A flat patch of protein surface that mixes carboxylates with exposed hydrocarbon poses an awkward problem: a partner must cover the greasy groups without stranding the charged ones away from water. The site considered here, on a PemK/MazF family toxin from a type II toxin-antitoxin system, was such a patch, and the binder was a nanobody. All structures and effects on binding described here came from computational prediction, and none from laboratory measurement.

Target sequence: MIRGAVYRVDLGDPRGHEQGGRRYGVVLSPTNMPWSVATIVPTSTSAQRAIFRPVLEIAGQETVLLVDQLRAIDTDYVVGEPVDFLLRDDLDALERTVQSYLGII

Starting nanobody: QVQLVESGGGLVQAGGSLRLSCAASGNISSIRMMGWYRQTPGSQRELVATIEREDFDDAGNTNYVDSVKGRFTISGDNAKNTVYLQMSSLKPEDTAVYYCNLKQRIYDTTSYDRYWGQGTQVTVSS

A model of the two together, with the target as the first chain:
Amino acid sequence: MIRGAVYRVDLGDPRGHEQGGRRYGVVLSPTNMPWSVATIVPTSTSAQRAIFRPVLEIAGQETVLLVDQLRAIDTDYVVGEPVDFLLRDDLDALERTVQSYLGII
Amino acid sequence: QVQLVESGGGLVQAGGSLRLSCAASGNISSIRMMGWYRQTPGSQRELVATIEREDFDDAGNTNYVDSVKGRFTISGDNAKNTVYLQMSSLKPEDTAVYYCNLKQRIYDTTSYDRYWGQGTQVTVSS
């Protein structure tokens, strides 16, 4: 798994208001971790916008990044190879949004 | 208007090497990223490698899919607005049409103009 890469992910059945199903996810965990779990930001083309939800073009579509639903997933639920890579500036902006959302300085 | 001209494809034996080039011209002052994709008949284009404009002249932020990592190297030349794909240890499964891709950023930070070349055939015989 590559930090800043966009993968297809299968989140399964949603629990309550959590995002579920097949979508893209942006990997924020370190590149090439020897772990079977990755940390991702799920994406949605239809989710409500908010100040903690950056909007970026991913795989040719305007997409909302659900920082408020940052989660770990088992790498078995990551499907195939990357479909996109975030520009460095966009990844930096996403990282700053995550820091702000989590209250880390 | 943006034009992408790919070259360097051809027929090569398994284990061999090829170098692809993609020269960009036209209204290209806003390039952010260039990359290579490949496609076999009946499949979607798949990402191979990307390089950001800032890293054309050095080995900075390059990205590869796992199937080519360690065998393929993407690089650029800012003076020529050209990217290269050095392919080594070629396998029959690398046989595909290789397309150059260019992203430019328009006014806002959420949208890109995307451009494609015509493609260059790479055929790896066993």

Residues are numbered sequentially along each chain, without an antibody numbering scheme. At the outset, the nanobody's framework lay against target residues Glu81, Val83, Asp84 and Phe85. CDR1 and CDR2 met Leu87, Arg88 and Asp89, while CDR3 faced the acidic Glu57, Asp84 and Asp90. Each round altered the best design so far, the parent sequence, and was judged against it.

The first round made the replacement Ser111Leu in CDR3, where the serine had only grazed the target's Glu57. With it applied, predicted binding was enhanced. The leucine packed against both Glu57 and Glu62, probably because a larger nonpolar group could reach the methylene stems of these glutamates. Leu111 entered the parent sequence.

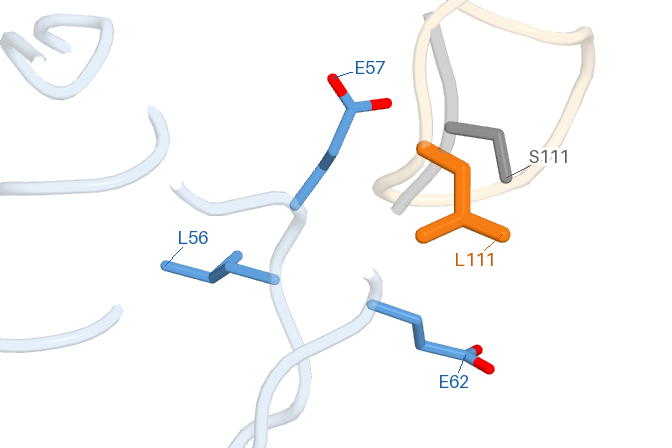
Ser111Leu beside target Leu56, Glu57 and Glu62, with the old side chain gray, the new one orange and the target's residues blue. These views use one predicted model apiece and draw its polar contacts as dashes; the text follows the consensus of the predictions, so the two can differ.

The second round combined Thr50Asn in CDR2 with Lys103Met and Thr110Val in CDR3. Thr50 had brushed the target's Phe85, Lys103 had formed a salt bridge with Asp84, and Thr110 had hydrogen-bonded to the Val55 backbone while packing on Leu56. The net prediction was much poorer binding. The nanobody docked differently, with Asn50 bonded to the target's Val83 backbone, Met103 against Phe85 and Val110 just reaching Thr31. Losing two polar anchors may have let it slide, and the variant was dropped.

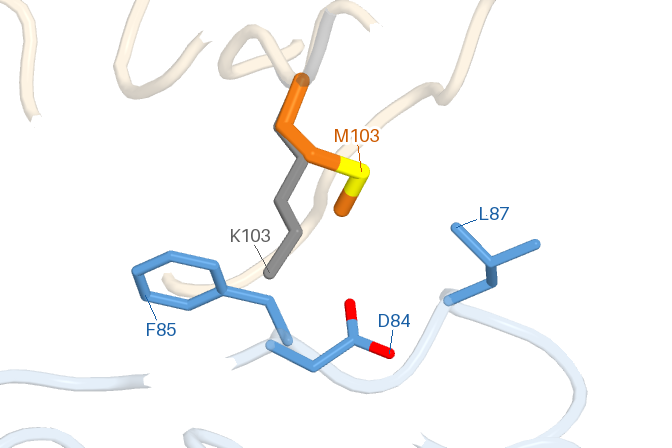
Lys103Met with target Asp84, Phe85 and Leu87.

Next came Arg32Lys in CDR1, together with Lys103Arg. Arg32 had rested on the target's Leu87 and paired with Asp89, while Lys103 had paired with Asp84. What this exchange did was boost predicted binding. Lys32 kept only the Leu87 contact, and Arg103 maintained the bridge to Asp84. A guanidinium group can engage both oxygens of a carboxylate, which may have helped, but neither replacement could be credited separately. Both were retained.

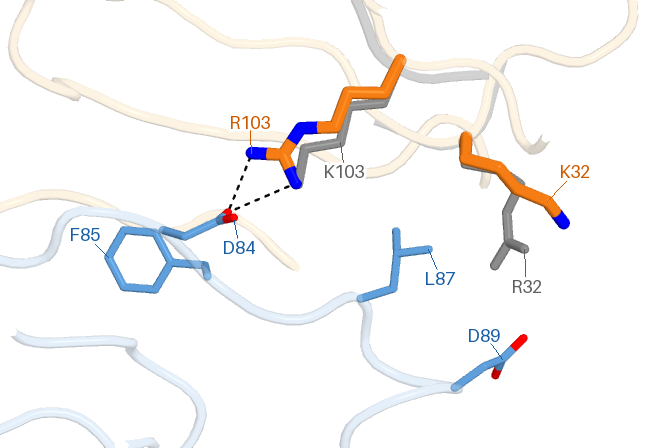
Lys103Arg and Arg32Lys with target Asp84, Phe85, Leu87 and Asp89.

The fourth round paired Glu52Asp in CDR2 with Arg103Lys, a reversal at the Asp84 bridge. Glu52 had packed on the target's Leu87 and Arg88 and hydrogen-bonded to the Arg88 backbone. Once these changes were made, the modelled interaction was severely undermined, and no reliable complex emerged. Since Lys103 had served in earlier designs, suspicion fell on the aspartate, perhaps one methylene too short to reach that backbone.

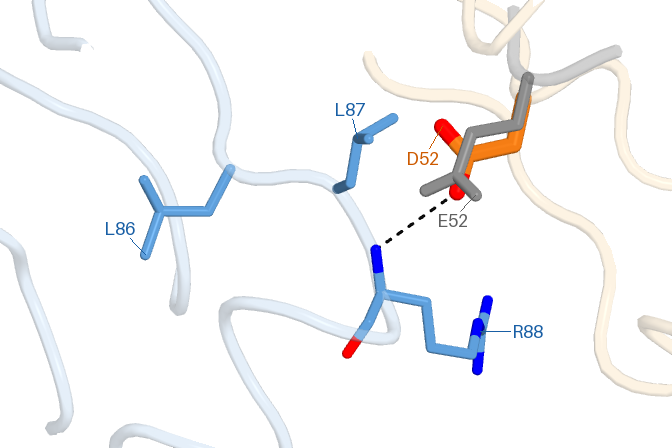
Glu52Asp near target Leu86, Leu87 and Arg88.

In the fifth round, Arg103Leu and Leu111Ser replaced the partner of the target's Asp84 and the residue covering Glu57 and Glu62. Taken together, they appeared to disfavor binding in the prediction. The nanobody shifted, bringing Leu103 onto Phe85 and Ser111 against Arg88. As with methionine earlier, an uncharged residue at 103 settled on the aromatic ring, although undoing the first round's gain could also have contributed. The parent sequence stood.

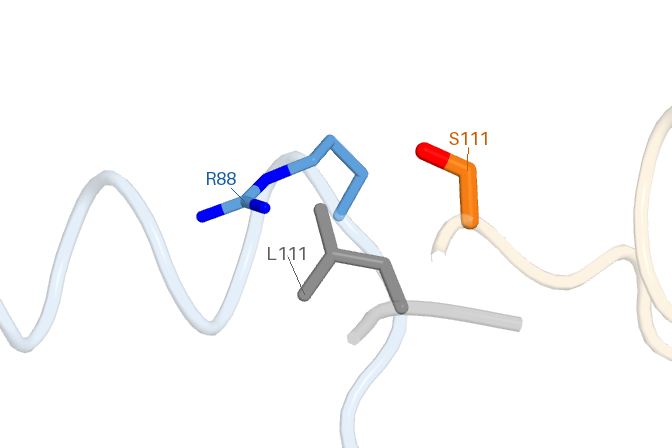
Leu111Ser with target Arg88.

The sixth round tried Thr50Asn with Arg103Gly, altering the light touch on the target's Phe85 and the bridge to Asp84. The predicted outcome was a large loss of affinity. No credible binding arrangement was found. Glycine offered the carboxylate nothing and may have loosened CDR3, though the asparagine's share remained unknown.

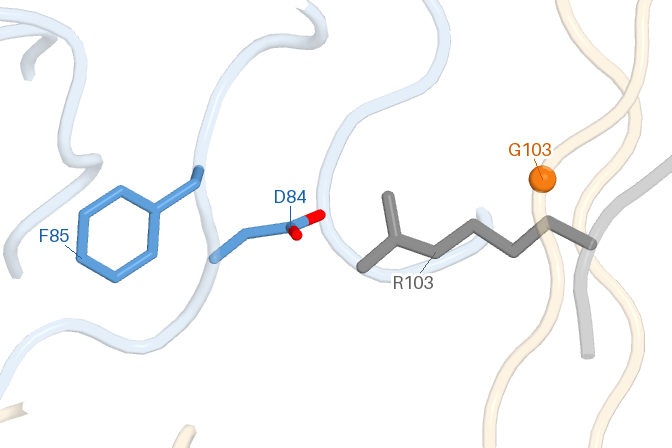
Arg103Gly beside target Asp84 and Phe85.

The seventh round brought together Asp55Glu in CDR2, Arg103Leu and Tyr112Phe in CDR3. Asp55 had paired with the target's Arg88 and Arg103 with Asp84, while Tyr112 had packed on Glu57 and Leu87, its backbone hydrogen-bonded to Glu57. With these applied, expected binding was sharply reduced. In an altered orientation, Glu55 found no lasting partner, and both Leu103 and Phe112 lay on Phe85. Nonpolar contact there apparently could not make up for the lost polar pairings.

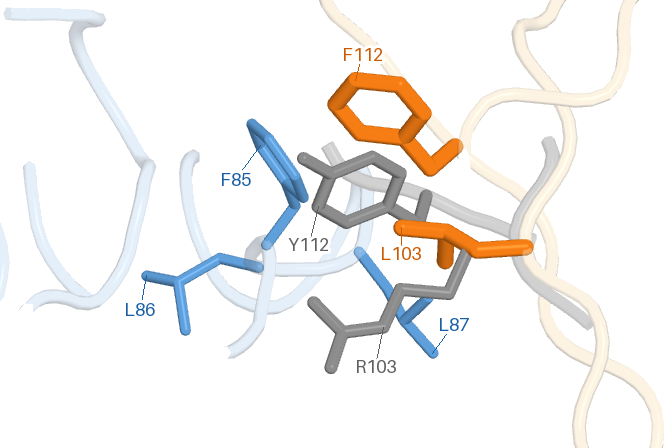
Tyr112Phe and Arg103Leu with target Phe85, Leu86 and Leu87.

The eighth round made a single replacement in CDR3, Arg105Trp, at the residue that bridged to the target's Asp90. The verdict was far poorer predicted binding. The tryptophan made no persistent contact, and the nanobody's Thr110 lost its hold on Val55 and Leu56, although its Asn61 gained contact with Arg88. The arginine therefore seemed both to satisfy a charge and to help position the rest of the loop.

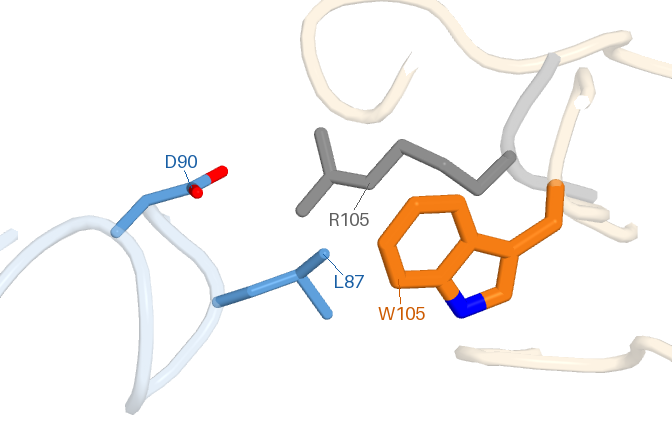
Arg105Trp near target Leu87 and Asp90.

The ninth round combined Arg105Trp, again at the Asp90 bridge, with Arg114Tyr. Arg114, also in CDR3, had paired with the target's Glu57 and Asp84 and packed on Gly60. The effect was to reduce predicted binding greatly, leaving no dependable model of the complex. Because Trp105 had been damaging alone, little could be inferred about the tyrosine.

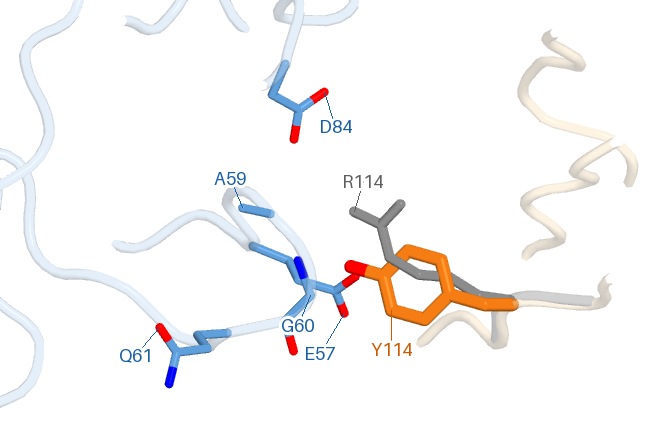
Arg114Tyr with target Glu57, Ala59, Gly60, Gln61 and Asp84.

The tenth round introduced Gln104Lys, Tyr107Pro and Arg114Trp, all in CDR3. The first two positions had made no lasting contact, whereas Arg114 had touched the target's Glu57, Gly60 and Asp84. Once these were made, the modelled interaction was strengthened. Trp114 gave up both salt bridges but hydrogen-bonded to Glu57 and packed on Glu57 and Gly60. An indole plausibly suited this spot, offering an NH to the carboxylate and a flat face to the glycine. Lys104 and Pro107 stayed clear of the target but may have shaped the loop, so the credit could not be divided. All three joined the parent sequence.

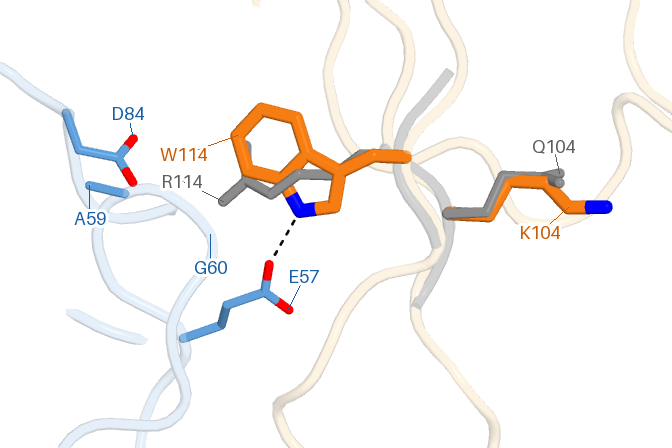
Arg114Trp and Gln104Lys with target Glu57, Ala59, Gly60 and Asp84.

Thr110Asn and Leu111Phe followed. The threonine had engaged the target's Val55 backbone and Leu56, and the leucine had covered Glu57 and Glu62. As a pair, the replacements appeared to disfavor predicted binding. Yet both kept those contacts, Phe111 also reached Val55, and the nanobody's Tyr112 gained a hydrogen bond to Asp90. The contacts did not explain the decline, and neither change was kept.

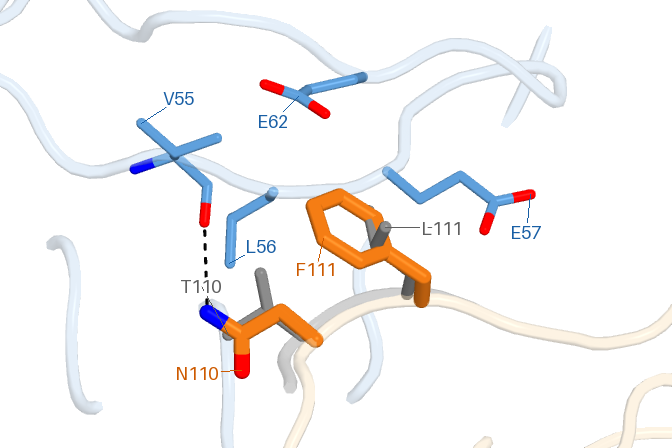
Leu111Phe and Thr110Asn with target Val55, Leu56, Glu57 and Glu62.

The twelfth round joined Glu52Ile, at the contact with the target's Leu87 and Arg88, to Trp114Tyr, at the contact with Glu57 and Gly60. The prediction was a steep loss of affinity, with no convincing placement of the nanobody. Isoleucine could not supply the side-chain hydrogen bond to the Arg88 backbone, and tyrosine may have fitted less well than the indole. Either could have been responsible.

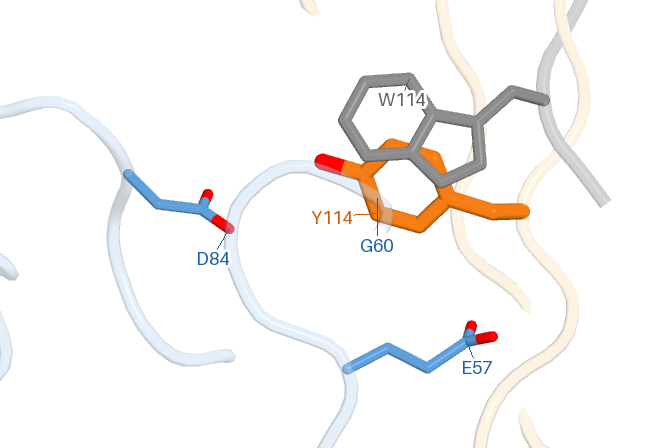
Trp114Tyr beside target Glu57, Gly60 and Asp84.

The thirteenth round applied Arg103Leu, Arg105Lys and Tyr112Asn. The arginines had paired with the target's Asp84 and Asp90, and the tyrosine had spanned Glu57 and Leu87. With these in place, computed binding was greatly reduced, and no trustworthy complex formed. Removing a charge and an aromatic ring together probably cost too much, which left open whether lysine could serve at 105.

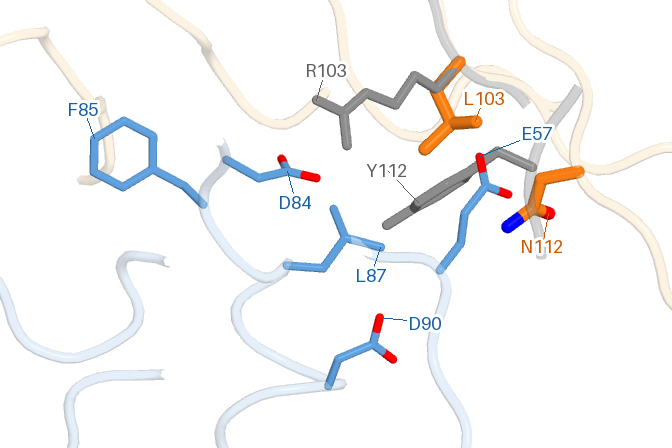
Tyr112Asn and Arg103Leu with target Glu57, Asp84, Phe85, Leu87 and Asp90.

In the fourteenth round, Thr50Phe and Leu111Asn replaced the residue that skimmed the target's Phe85 and the one lying on Glu57 and Glu62. The result was markedly poorer predicted binding. Phe50 nevertheless packed on Phe85 and Asn111 hydrogen-bonded to Glu62, while the nanobody's Tyr112 and Trp114 gained contacts with Asp90 and Ala59, respectively. Crowding at 50 or lost nonpolar cover at 111 was conceivable, but the contacts alone did not account for so large a fall.

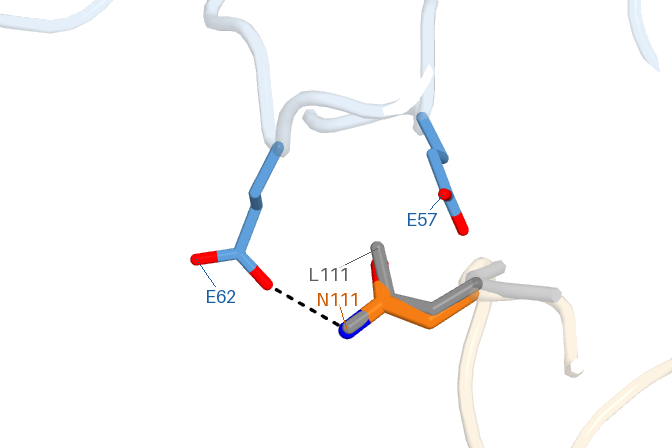
Leu111Asn beside target Glu57 and Glu62.

The fifteenth round combined Lys32Tyr, Arg105Lys and Trp114Val. The old residues had contacted, in turn, the target's Leu87, Asp90, and Glu57 with Gly60. What the set did was cut predicted binding drastically, and the nanobody could not be placed with confidence. Valine lacked both the breadth and the hydrogen-bond donor of tryptophan, a plausible cause that could not be separated from the other two changes.

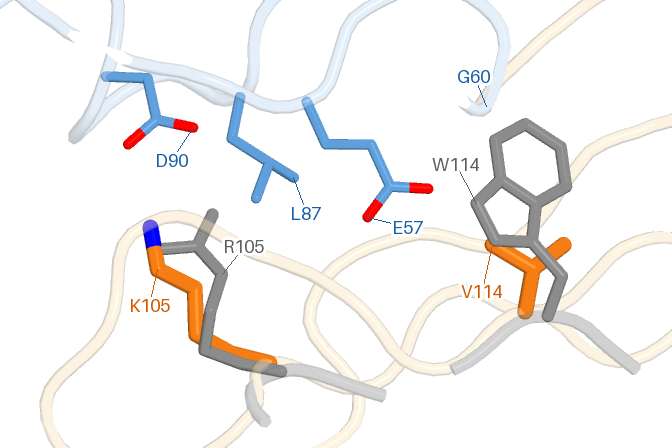
Trp114Val and Arg105Lys with target Glu57, Gly60, Leu87 and Asp90.

The sixteenth round tested Arg103Tyr alone, at the salt bridge with the target's Asp84. Once it was made, the modelled interaction was badly undermined, and no well-defined complex remained. A neutral ring evidently could not stand in for the cation, perhaps especially now that position 114 no longer paired with Asp84.

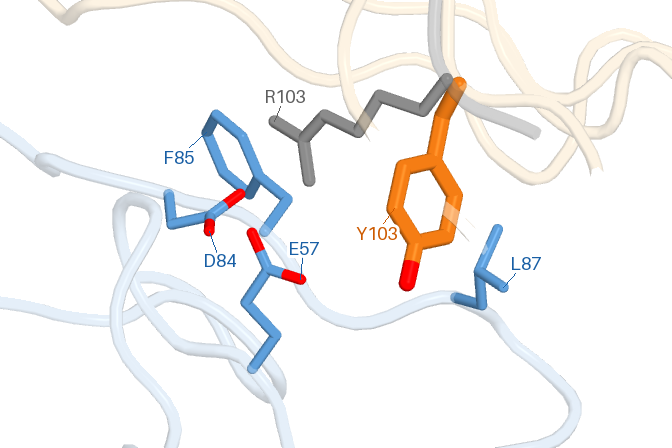
Arg103Tyr with target Glu57, Asp84, Phe85 and Leu87.

The best design overall was the parent sequence established in the tenth round, carrying Arg32Lys, Lys103Arg, Gln104Lys, Tyr107Pro, Ser111Leu and Arg114Trp. It was predicted to bind far better than the starting nanobody, although confidence in its modelled interface was only moderate.

Final nanobody: QVQLVESGGGLVQAGGSLRLSCAASGNISSIKMMGWYRQTPGSQRELVATIEREDFDDAGNTNYVDSVKGRFTISGDNAKNTVYLQMSSLKPEDTAVYYCNLRKRIPDTTLYDWYWGQGTQVTVSS

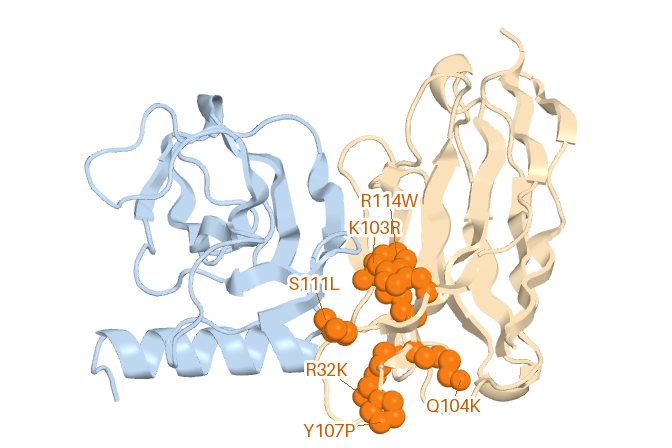
The whole final complex, with the target pale blue, the nanobody pale orange and the side chains that differ from the start as orange spheres.

Above all, the predictions favored arginines at nanobody positions 103 and 105, facing the target's Asp84 and Asp90, where single aromatic replacements were very costly. Around the target's Glu57 they favored packing: leucine at 111 and, on less direct evidence, tyrosine at 112 and tryptophan at 114, the latter also supplying a hydrogen bond. Glu52 and Thr110, which bonded to the target's backbone, seemed best preserved, as did the small Thr50, though none was varied alone. Lys32 and Met33 covered the target's Leu87, and the unaltered framework held the stretch from Glu81 to Phe85. The models argued against neutral side chains at 103, and against trading established polar anchors for extra contact with the target's Phe85.